The surface we're looking at lies on YojE, a protein from Bacillaceae. It is mostly helical, a stretch of leucines and other hydrophobic side chains interspersed with lysines and aspartates, and the binder covering it is a nanobody.

Here is the target: MNISELLASYRSLWINRKLPVEDGEEKTLLQAIKKDLKDELTHPRLRKNSADKFLAATKRIMNSSLEDNVKLHLIKLHLLVLDEVKDK

And here is the starting nanobody: QVQLQESGGGTVQPGGSLKLSCSAAPEVTFSIILMGWFRQAPGQEREFVAGIVWETGSTYYADSVKGRFTISRDNAMNAVYLQMNSVKAEDTAVYYCAAIIVVYPGGRFSIGEYWGQGTQVTVSS

Folding the sequences together gives this model.
């Protein structure tokens, strides 16, 4: 599965997010996941922790109409990012 | 295709300990991606307790249980455990084992979310 396909699939999980490509599609996708797991669009006092955000993202992916191989790939990318932001 | 079997629930005094177990018994070739525990107290939404990433062994905990609960796994038994120490009244809930598992029935790739039946933990003096 190529990165363009994966990014398009990730965009499809959101109604109102465009995710413009800035420095390549892979970086765009990983940064979008990172911003979501860090809850960066929420006021700092109200932010949820990365584990709660990861669980919400997993539920969104699993409840989607995406193909199962796409679901797995997106979950693995979220796991990679979650481990990266843990304790940081 | 996959069944999760929980055990270990019961009644425990405040400050005491209890260990929950859960094993996956799939009928086909499978890979566990994530496994862990959720809980639900009466009148509340189900909440995350602890989880483990199967490939790496990395563990994650809700803030309310950090330092008191420990999640661990047994790869050979396809099992996850929750050691509950220093339990409090607020830990009273039905505890559910949950997993994200990939199965390959007949070579077809499938990913699913699986839940146990739940086991009651009651903390009372």
């Amino acid at each position: 599965m190529n990165i363009s396909e994966l990014l398009a699939s990730y965009r499809s999980l959101w109604i109102n997010r465009k995710l413009p490509v800035e420095d390549g599609e892979e970086k765009t996708l990983l940064q979008a996941i990172k911003k979501d797991l860090k809850d960066e669009l929420t006021h700092p006092r109200l932010r949820k922790n990365s584990a709660d955000k990861f669980l919400a993202a997993t539920k969104r992916i699993m409840n989607s109409s995406l193909e199962d191989n796409v679901k797995l790939h997106l979950i693995k990318l979220h796991l990679l990012v979650l481990d990266e932001v843990k304790d940081k | 295709q996959v069944q999760l079997q929980e055990s270990g629930g019961g009644t425990v005094q405040p400050g005491g300990s209890l260990k929950l177990s859960c094993s996956a018994a799939p009928e086909v070739t499978f890979s566990i991606i994530l496994m862990g525990w959720f809980r639900q107290a009466p009148g509340q939404e189900r909440e995350f307790v602890a989880g483990i990433v199967w490939e790496t062994g990395s563990t994650y905990y809700a803030d309310s249980v950090k330092g008191r609960f420990t999640i661990s796994r047994d790869n050979a038994m396809n099992a996850v455990y929750l050691q509950m120490n220093s339990v409090k009244a607020e830990d009273t809930a039905v505890y559910y084992c949950a997993a994200i598992i990939v199965v390959y029935p007949g070579g077809r790739f499938s990913i699913g979310e699986y839940w146990g039946q739940g086991t009651q933990v009651t903390v009372s003096s």

Numbering runs sequentially along each chain, rather than by an antibody scheme. Every structure and binding effect I describe is computed, and none is measured. Each round edits the best nanobody so far, which I'll call the parent.

## Round 1: positions 34 and 111

We begin with leucine 34 to isoleucine in CDR1, the first binding loop, and isoleucine 111 to arginine in CDR3. Leu34 rests against the target's Phe54 and Leu79. Ile111 sits among the target's Met62, Asp68, Lys71 and Leu72, with a backbone hydrogen bond to Asp68.

The pair leaves the predicted hold far looser than the parent's. No reliable binding pose emerges. A charged arginine plausibly fits badly beside methionine and leucine, but either edit could be responsible.

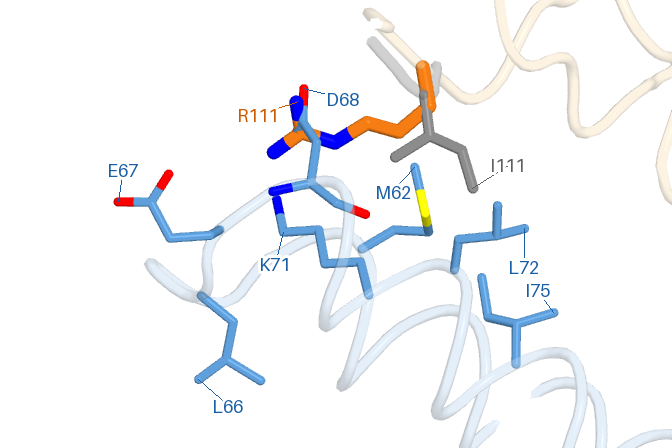
Isoleucine 111 to arginine, overlaid on the parent's pose, with the old side chain gray, the new one orange, and target residues including Met62 and Leu72 blue. Throughout, dashed lines are the polar contacts of just the one model drawn; the text follows the consensus of the predictions, so the two can differ.

## Round 2: positions 60 and 109

Next come tyrosine 60 to arginine in CDR2 and phenylalanine 109 to aspartate in CDR3. The tyrosine lies against the target's Leu82 and Lys86, the phenylalanine against its Asp68, Asn69 and Leu72.

Predicted affinity goes down. The variant can't be placed with confidence, but I suspect repulsion, since each edit puts a charge near a like charge on the target.

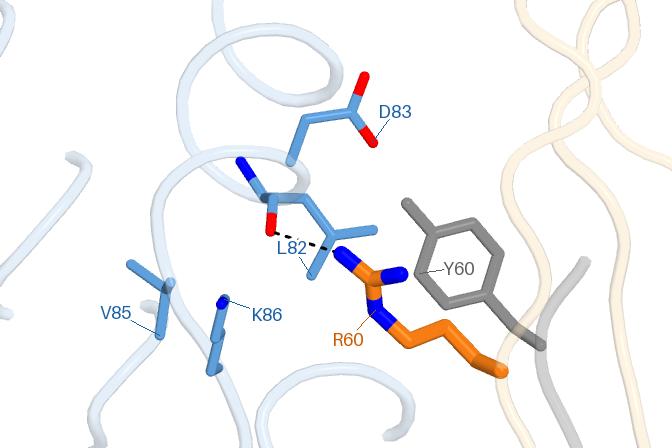
Tyrosine 60 to arginine, near the target's Leu82 and Lys86.

## Round 3: positions 33 and 100

Now take isoleucine 33 to serine in CDR1 and isoleucine 100 to leucine in CDR3. Ile33 touches the target's Leu72, and Ile100 its Thr58 and Met62.

In silico, affinity declines relative to the parent, with no trustworthy pose. Serine may give up useful hydrophobic contact, though this round can't separate the edits.

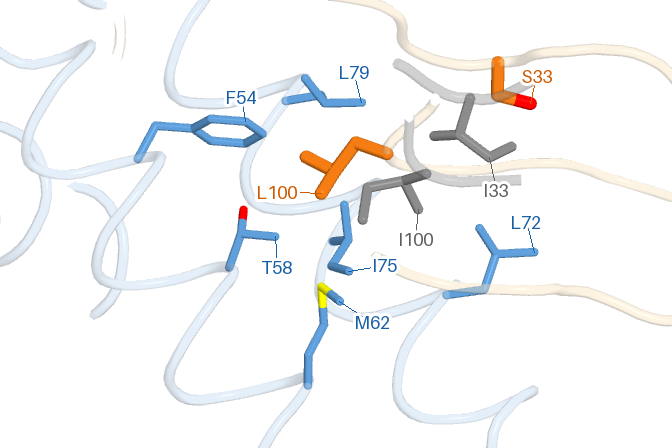
Isoleucine 33 to serine and isoleucine 100 to leucine, with the target's Thr58, Met62 and Leu72.

## Round 4: position 33

Here isoleucine 33 to valine comes alone, trimming a carbon from the side chain that meets the target's Leu72.

The modelled interaction is essentially unaffected, and the parent stays. Valine only grazes the target's Leu72, Ile75 and Leu79, so light hydrophobic contact seems to suffice here.

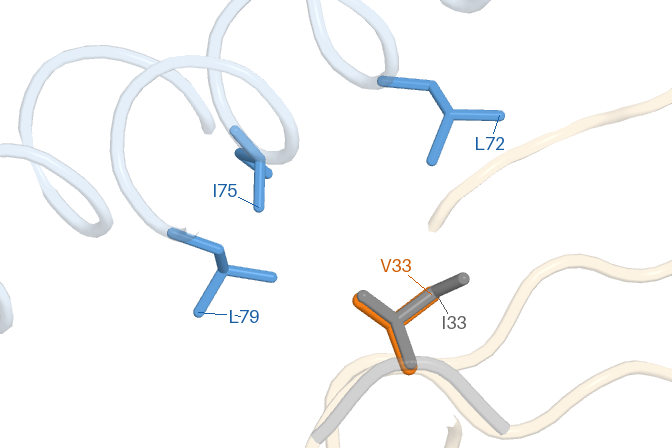
Isoleucine 33 to valine, facing the target's Leu72, Ile75 and Leu79.

## Round 5: positions 53, 111 and 113

This round combines valine 53 to alanine in CDR2 with isoleucine 111 to valine and glutamate 113 to leucine in CDR3. Val53 leans on the target's Leu79, Ile111 occupies the site between its Met62 and Leu72, and Glu113 brushes that methionine.

The interface is predicted to bind much as before, so nothing is kept. Ala53 hardly reaches the target's Leu79, Val111 loses Leu72 and the backbone bond, and Leu113 skims the target's Leu55, Lys59 and Met62. Elsewhere, the binder's Tyr60 gains the target's Leu79, while framework Phe48 leaves the target's Leu55. Gains may offset losses.

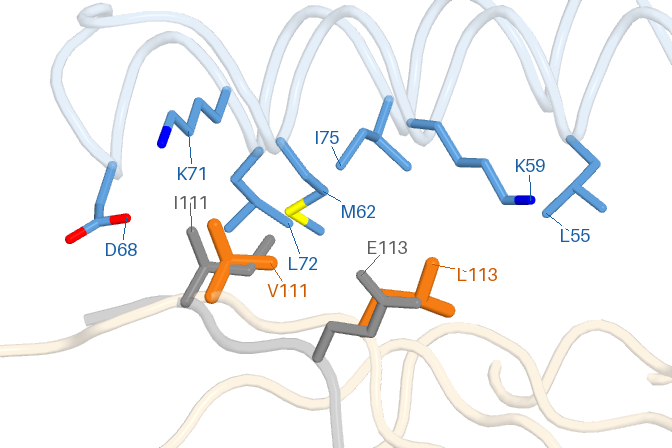
Isoleucine 111 to valine and glutamate 113 to leucine, with the target's Lys59, Met62 and Asp68.

## Round 6: positions 33, 60 and 110

The edits are isoleucine 33 to leucine, tyrosine 60 to arginine and, in CDR3, serine 110 to threonine. On the target, the isoleucine meets Leu72, the tyrosine meets Leu82 and Lys86, and the serine just reaches Asp68.

If I had to sum up the prediction in a word, it'd be worse. There are no dependable contacts to read, but arginine at 60 recurs from round 2, making it a suspect.

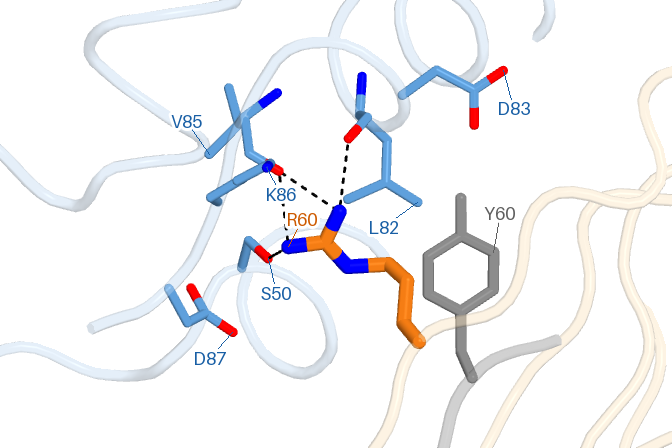
Tyrosine 60 to arginine, beside the target's Leu82, Asp83 and Lys86.

## Round 7: positions 33 and 59

Consider isoleucine 33 to glycine with threonine 59 to glutamine. Ile33 contacts the target's Leu72, while Thr59, in CDR2, makes a backbone hydrogen bond to the target's Lys86.

These edits leave the computed hold looser than the parent's, and the pose uncertain. Glycine, like serine earlier, removes hydrophobic surface that valine retains. That could explain it, although glutamine may contribute.

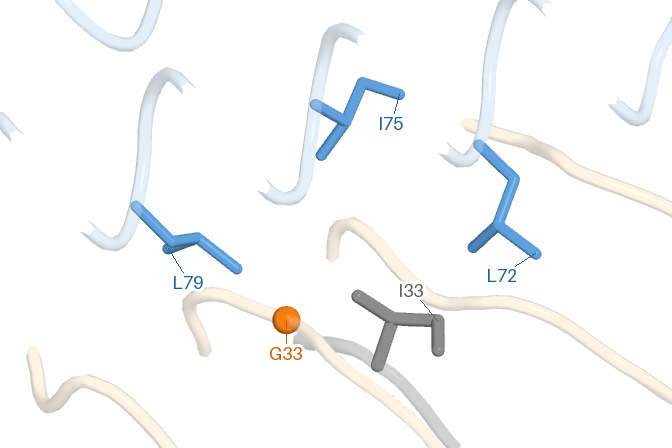
Isoleucine 33 to glycine, opposite the target's Leu72, Ile75 and Leu79.

## Round 8: position 104

Tyrosine 104 to arginine changes a CDR3 residue that has no consistent contact with the target.

Predicted affinity comes back about flat, and we keep the parent. Arginine finds no lasting partner either, which is probably why the swap matters so little.

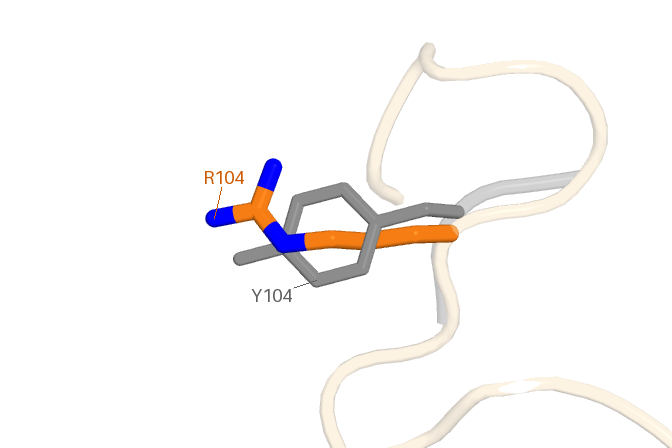
Tyrosine 104 to arginine, with no target residue near enough to draw.

## Round 9: position 100

Isoleucine 100 to leucine now appears by itself. The isoleucine lies against the target's Thr58 and Met62.

In silico, affinity improves over the parent, and this variant becomes the new parent. Leucine keeps the target's Met62 and trades Thr58 for Ile75. Moving the side chain's branch outward apparently finds a more hydrophobic partner. This also points to serine as the problem in round 3.

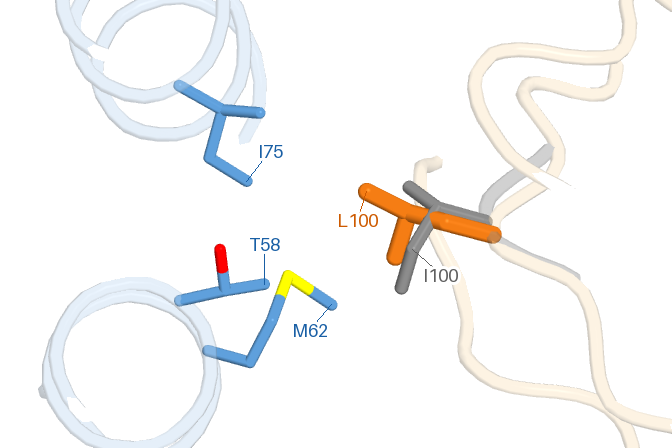
Isoleucine 100 to leucine, among the target's Thr58, Met62 and Ile75.

## Round 10: positions 34 and 109

We move to leucine 34 to phenylalanine and phenylalanine 109 to asparagine. Leu34 touches the target's Phe54 and Leu79, and Phe109 covers its Asp68, Asn69 and Leu72.

The predicted interaction suffers badly, and no convincing pose appears. A small, polar asparagine may cover that surface poorly, but its effect isn't isolated.

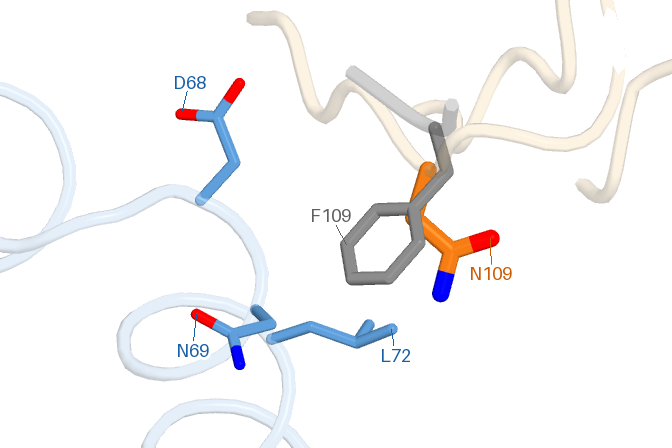
Phenylalanine 109 to asparagine, by the target's Asp68, Asn69 and Leu72.

## Round 11: positions 34, 108 and 109

Leucine 34 to phenylalanine returns, with arginine 108 to glycine and phenylalanine 109 to tyrosine. Leu34 and Phe109 start with the contacts we just saw, while Arg108, in CDR3, has no regular target partner.

This interface is expected to bind far worse. Without a settled pose, contacts can't tell us why. Tyrosine adds a hydroxyl that may be awkward to bury, and glycine could loosen the loop.

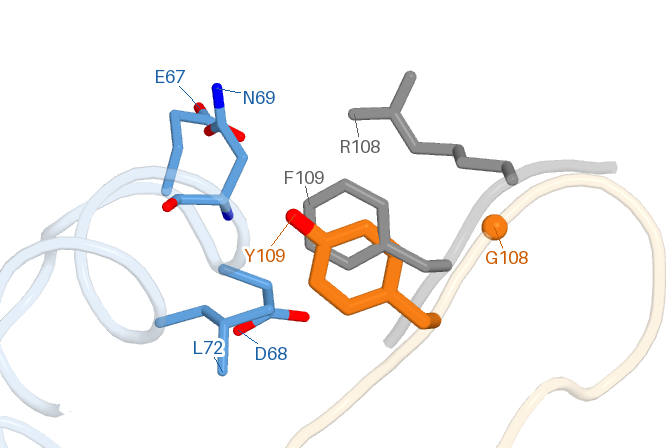
Phenylalanine 109 to tyrosine and arginine 108 to glycine, near the target's Glu67, Asp68 and Leu72.

## Round 12: positions 60 and 111

Now we have tyrosine 60 to histidine and isoleucine 111 to threonine. The tyrosine rests on the target's Leu82 and Lys86, the isoleucine on its Met62, Asp68, Lys71 and Leu72.

My word for this prediction is worse, and by a long way. The pose is unresolved, but both replacements are smaller and more polar, so packing may weaken in both places.

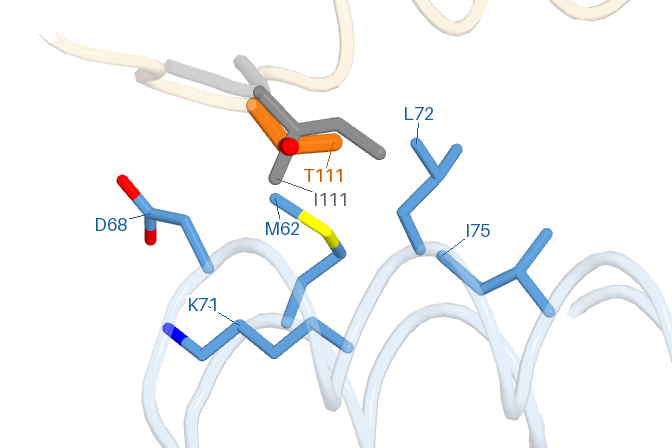
Isoleucine 111 to threonine, amid the target's Met62, Lys71 and Leu72.

## Round 13: positions 58 and 112

Next are serine 58 to glycine in CDR2 and glycine 112 to threonine in CDR3. Ser58 hydrogen bonds to the target's Asp83, and Gly112 lightly touches its Met62.

The pair leaves the modelled hold looser than the parent's. Gly58 makes no stable contact and Thr112 still only brushes the methionine, though the binder's Asp63 gains a hydrogen bond to the target's Asn49. Losing the serine's hydroxyl is a plausible cost.

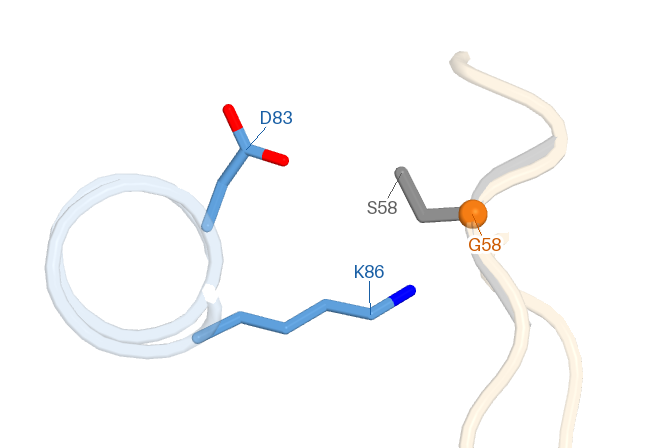
Serine 58 to glycine, beside the target's Asp83 and Lys86.

## Round 14: positions 53 and 104

Valine 53 to alanine is paired here with tyrosine 104 to arginine. The valine contacts the target's Leu79, and the tyrosine has no fixed partner.

Computed affinity drops. Alanine scarcely reaches that leucine, and arginine remains unengaged. The binder's Tyr60 gains a hydrogen bond to the target's Asp83, while the binder's Ser110 loses one to Asp68. Both edits have appeared in neutral variants, so the contacts offer no clean explanation.

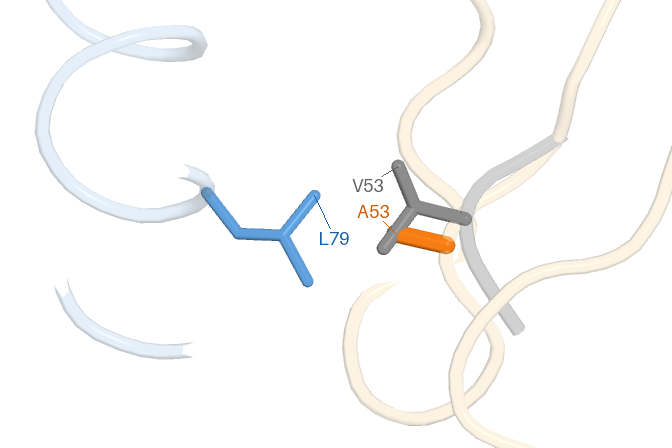
Valine 53 to alanine, next to the target's Leu79.

## Round 15: positions 60, 108 and 111

Take tyrosine 60 to histidine, arginine 108 to lysine and isoleucine 111 to proline. Tyr60 meets the target's Leu82 and Lys86, Arg108 has no persistent contact, and Ile111 fills its usual site, bonded through the backbone to the target's Asp68.

In silico, affinity declines steeply, with no credible pose. Proline lacks a backbone amide hydrogen and may distort the loop, while histidine at 60 remains a suspect from round 12.

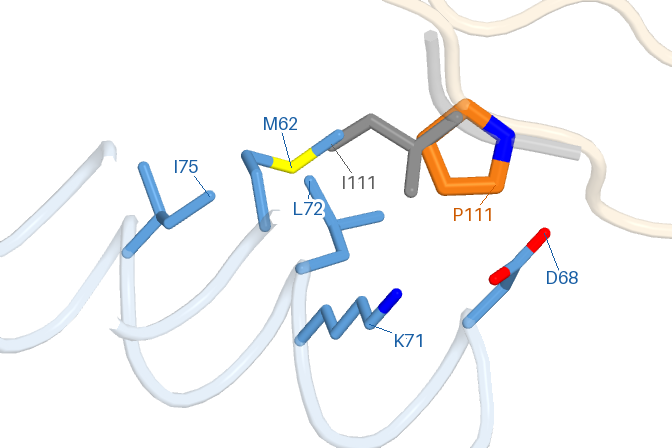
Isoleucine 111 to proline, overlaid on the parent's pose, with the target's Met62, Asp68 and Leu72.

## Round 16: positions 59 and 109

The edits here are threonine 59 to aspartate and phenylalanine 109 to leucine. Thr59 has its backbone bond to the target's Lys86, and Phe109 lies over the target's Asp68, Asn69 and Leu72.

The predicted interaction benefits, and both edits carry forward. Asp59 keeps the backbone bond and adds a salt bridge to the same lysine. Leu109 contacts the target's Asp68 and Leu72, and the binder's Asp63 gains a hydrogen bond to the target's Asn49. Pairing charges while staying hydrophobic at 109 makes chemical sense, but I can't divide the credit.

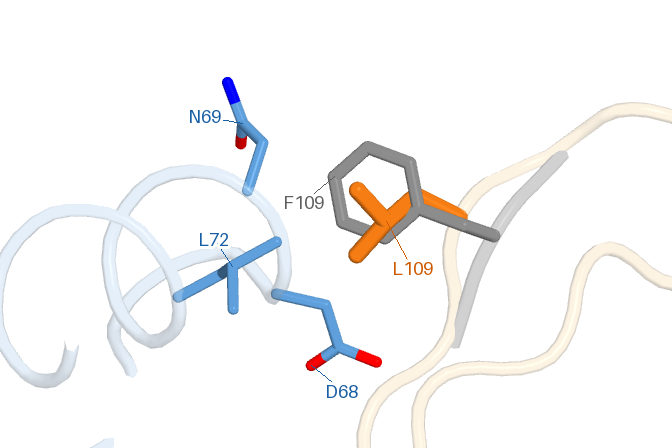
Phenylalanine 109 to leucine, by the target's Asp68, Asn69 and Leu72.

## Round 17: position 60

Tyrosine 60 to threonine comes alone. In this parent, the tyrosine spans the target's Ala51, Leu82 and Lys86.

The interface is predicted to bind far worse. Of those partners, threonine keeps only Ala51, and a gained contact between the binder's Leu34 and the target's Leu79 doesn't compensate. The ring's reach and broad face appear to matter.

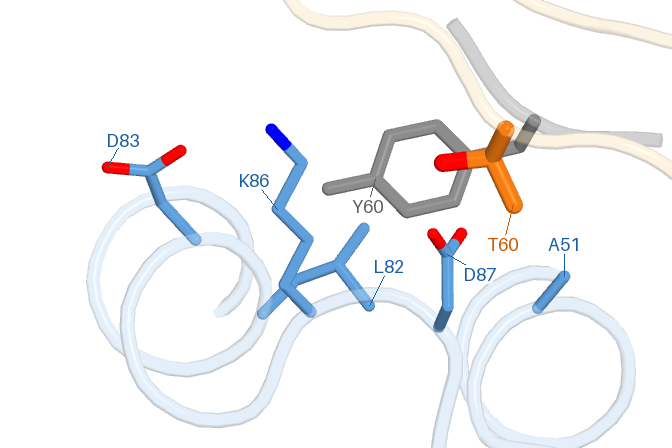
Tyrosine 60 to threonine, with the target's Ala51, Leu82 and Lys86.

## Round 18: positions 34, 53 and 111

This round joins leucine 34 to phenylalanine, valine 53 to alanine and isoleucine 111 to leucine. On the target, the leucine currently touches Phe54, the valine Leu79, and the isoleucine Met62, Asp68, Lys71 and Leu72.

In a word, the prediction is better, and all three edits enter the parent. Phe34 reaches both Phe54 and Leu79 on the target, Ala53 grazes the latter, and Leu111 preserves the isoleucine's contacts. The binder also gains hydrogen bonds from Ser58 to the target's Asp83 and, through the backbone, from Tyr61 to the target's Asn49.

Perhaps alanine makes room for the larger ring, though no edit is isolated. Phe34 can evidently be accommodated, which shifts suspicion in rounds 10 and 11 toward its companions.

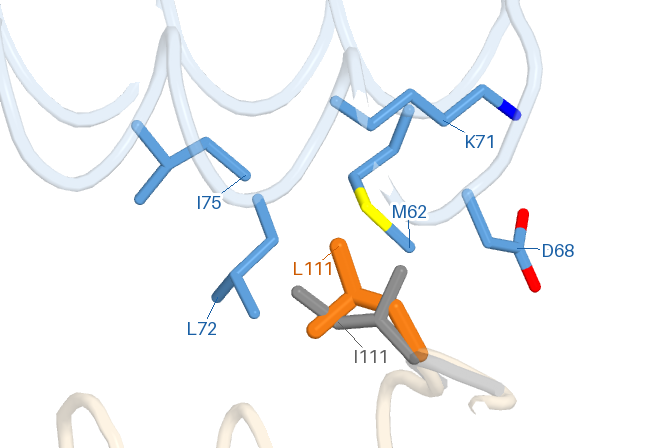
Isoleucine 111 to leucine, among the target's Met62, Asp68, Lys71 and Leu72.

## Round 19: positions 58, 60 and 110

Now come serine 58 to tyrosine, tyrosine 60 to glutamate and serine 110 to alanine. Ser58 bonds to the target's Asp83, Tyr60 rests on its Leu82 and Lys86, and Ser110 skims its Asp68.

Together they leave the predicted hold far looser, and the parent stands. No clear pose emerges, but losing the ring at 60 is a likely cause, and glutamate may also repel the target's Asp83.

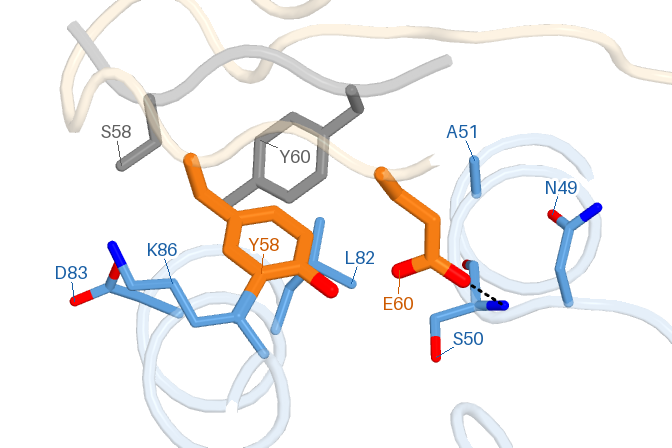
Tyrosine 60 to glutamate and serine 58 to tyrosine, near the target's Leu82, Asp83 and Lys86.

## What this surface asks for

The best design carries the edits from rounds 9, 16 and 18. It is predicted to bind far better than the start, with a confidently modelled interface.

Here is its sequence: QVQLQESGGGTVQPGGSLKLSCSAAPEVTFSIIFMGWFRQAPGQEREFVAGIAWETGSDYYADSVKGRFTISRDNAMNAVYLQMNSVKAEDTAVYYCAALIVVYPGGRLSLGEYWGQGTQVTVSS

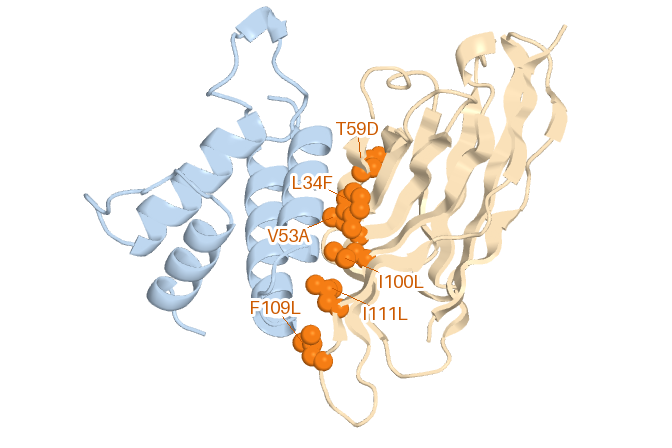
The final complex, with the target pale blue, the binder pale orange and side chains that differ from the start as orange spheres.

The predictions favor hydrophobic CDR3 side chains around the target's Met62, Leu72 and Ile75: leucine at binder positions 100, 109 and 111, alongside the unedited Val102. Of these, only Leu100 shows its benefit alone. They also favor isoleucine or valine at 33, and Phe34 in combination with Ala53 beside the target's Leu79. Framework Phe38 and Phe48, never edited, cover the target's Leu55.

In CDR2, they favor keeping Tyr60 against the target's Leu82 and Lys86, with polar partners nearby: Ser58 for the target's Asp83 and Asp59 for its Lys86.

They disfavor replacing that tyrosine, shrinking 33 to serine or glycine, putting polar or charged groups at 109 or 111, and proline at 111. Apart from the tyrosine, those warnings rest on combined edits, so treat them as inferences.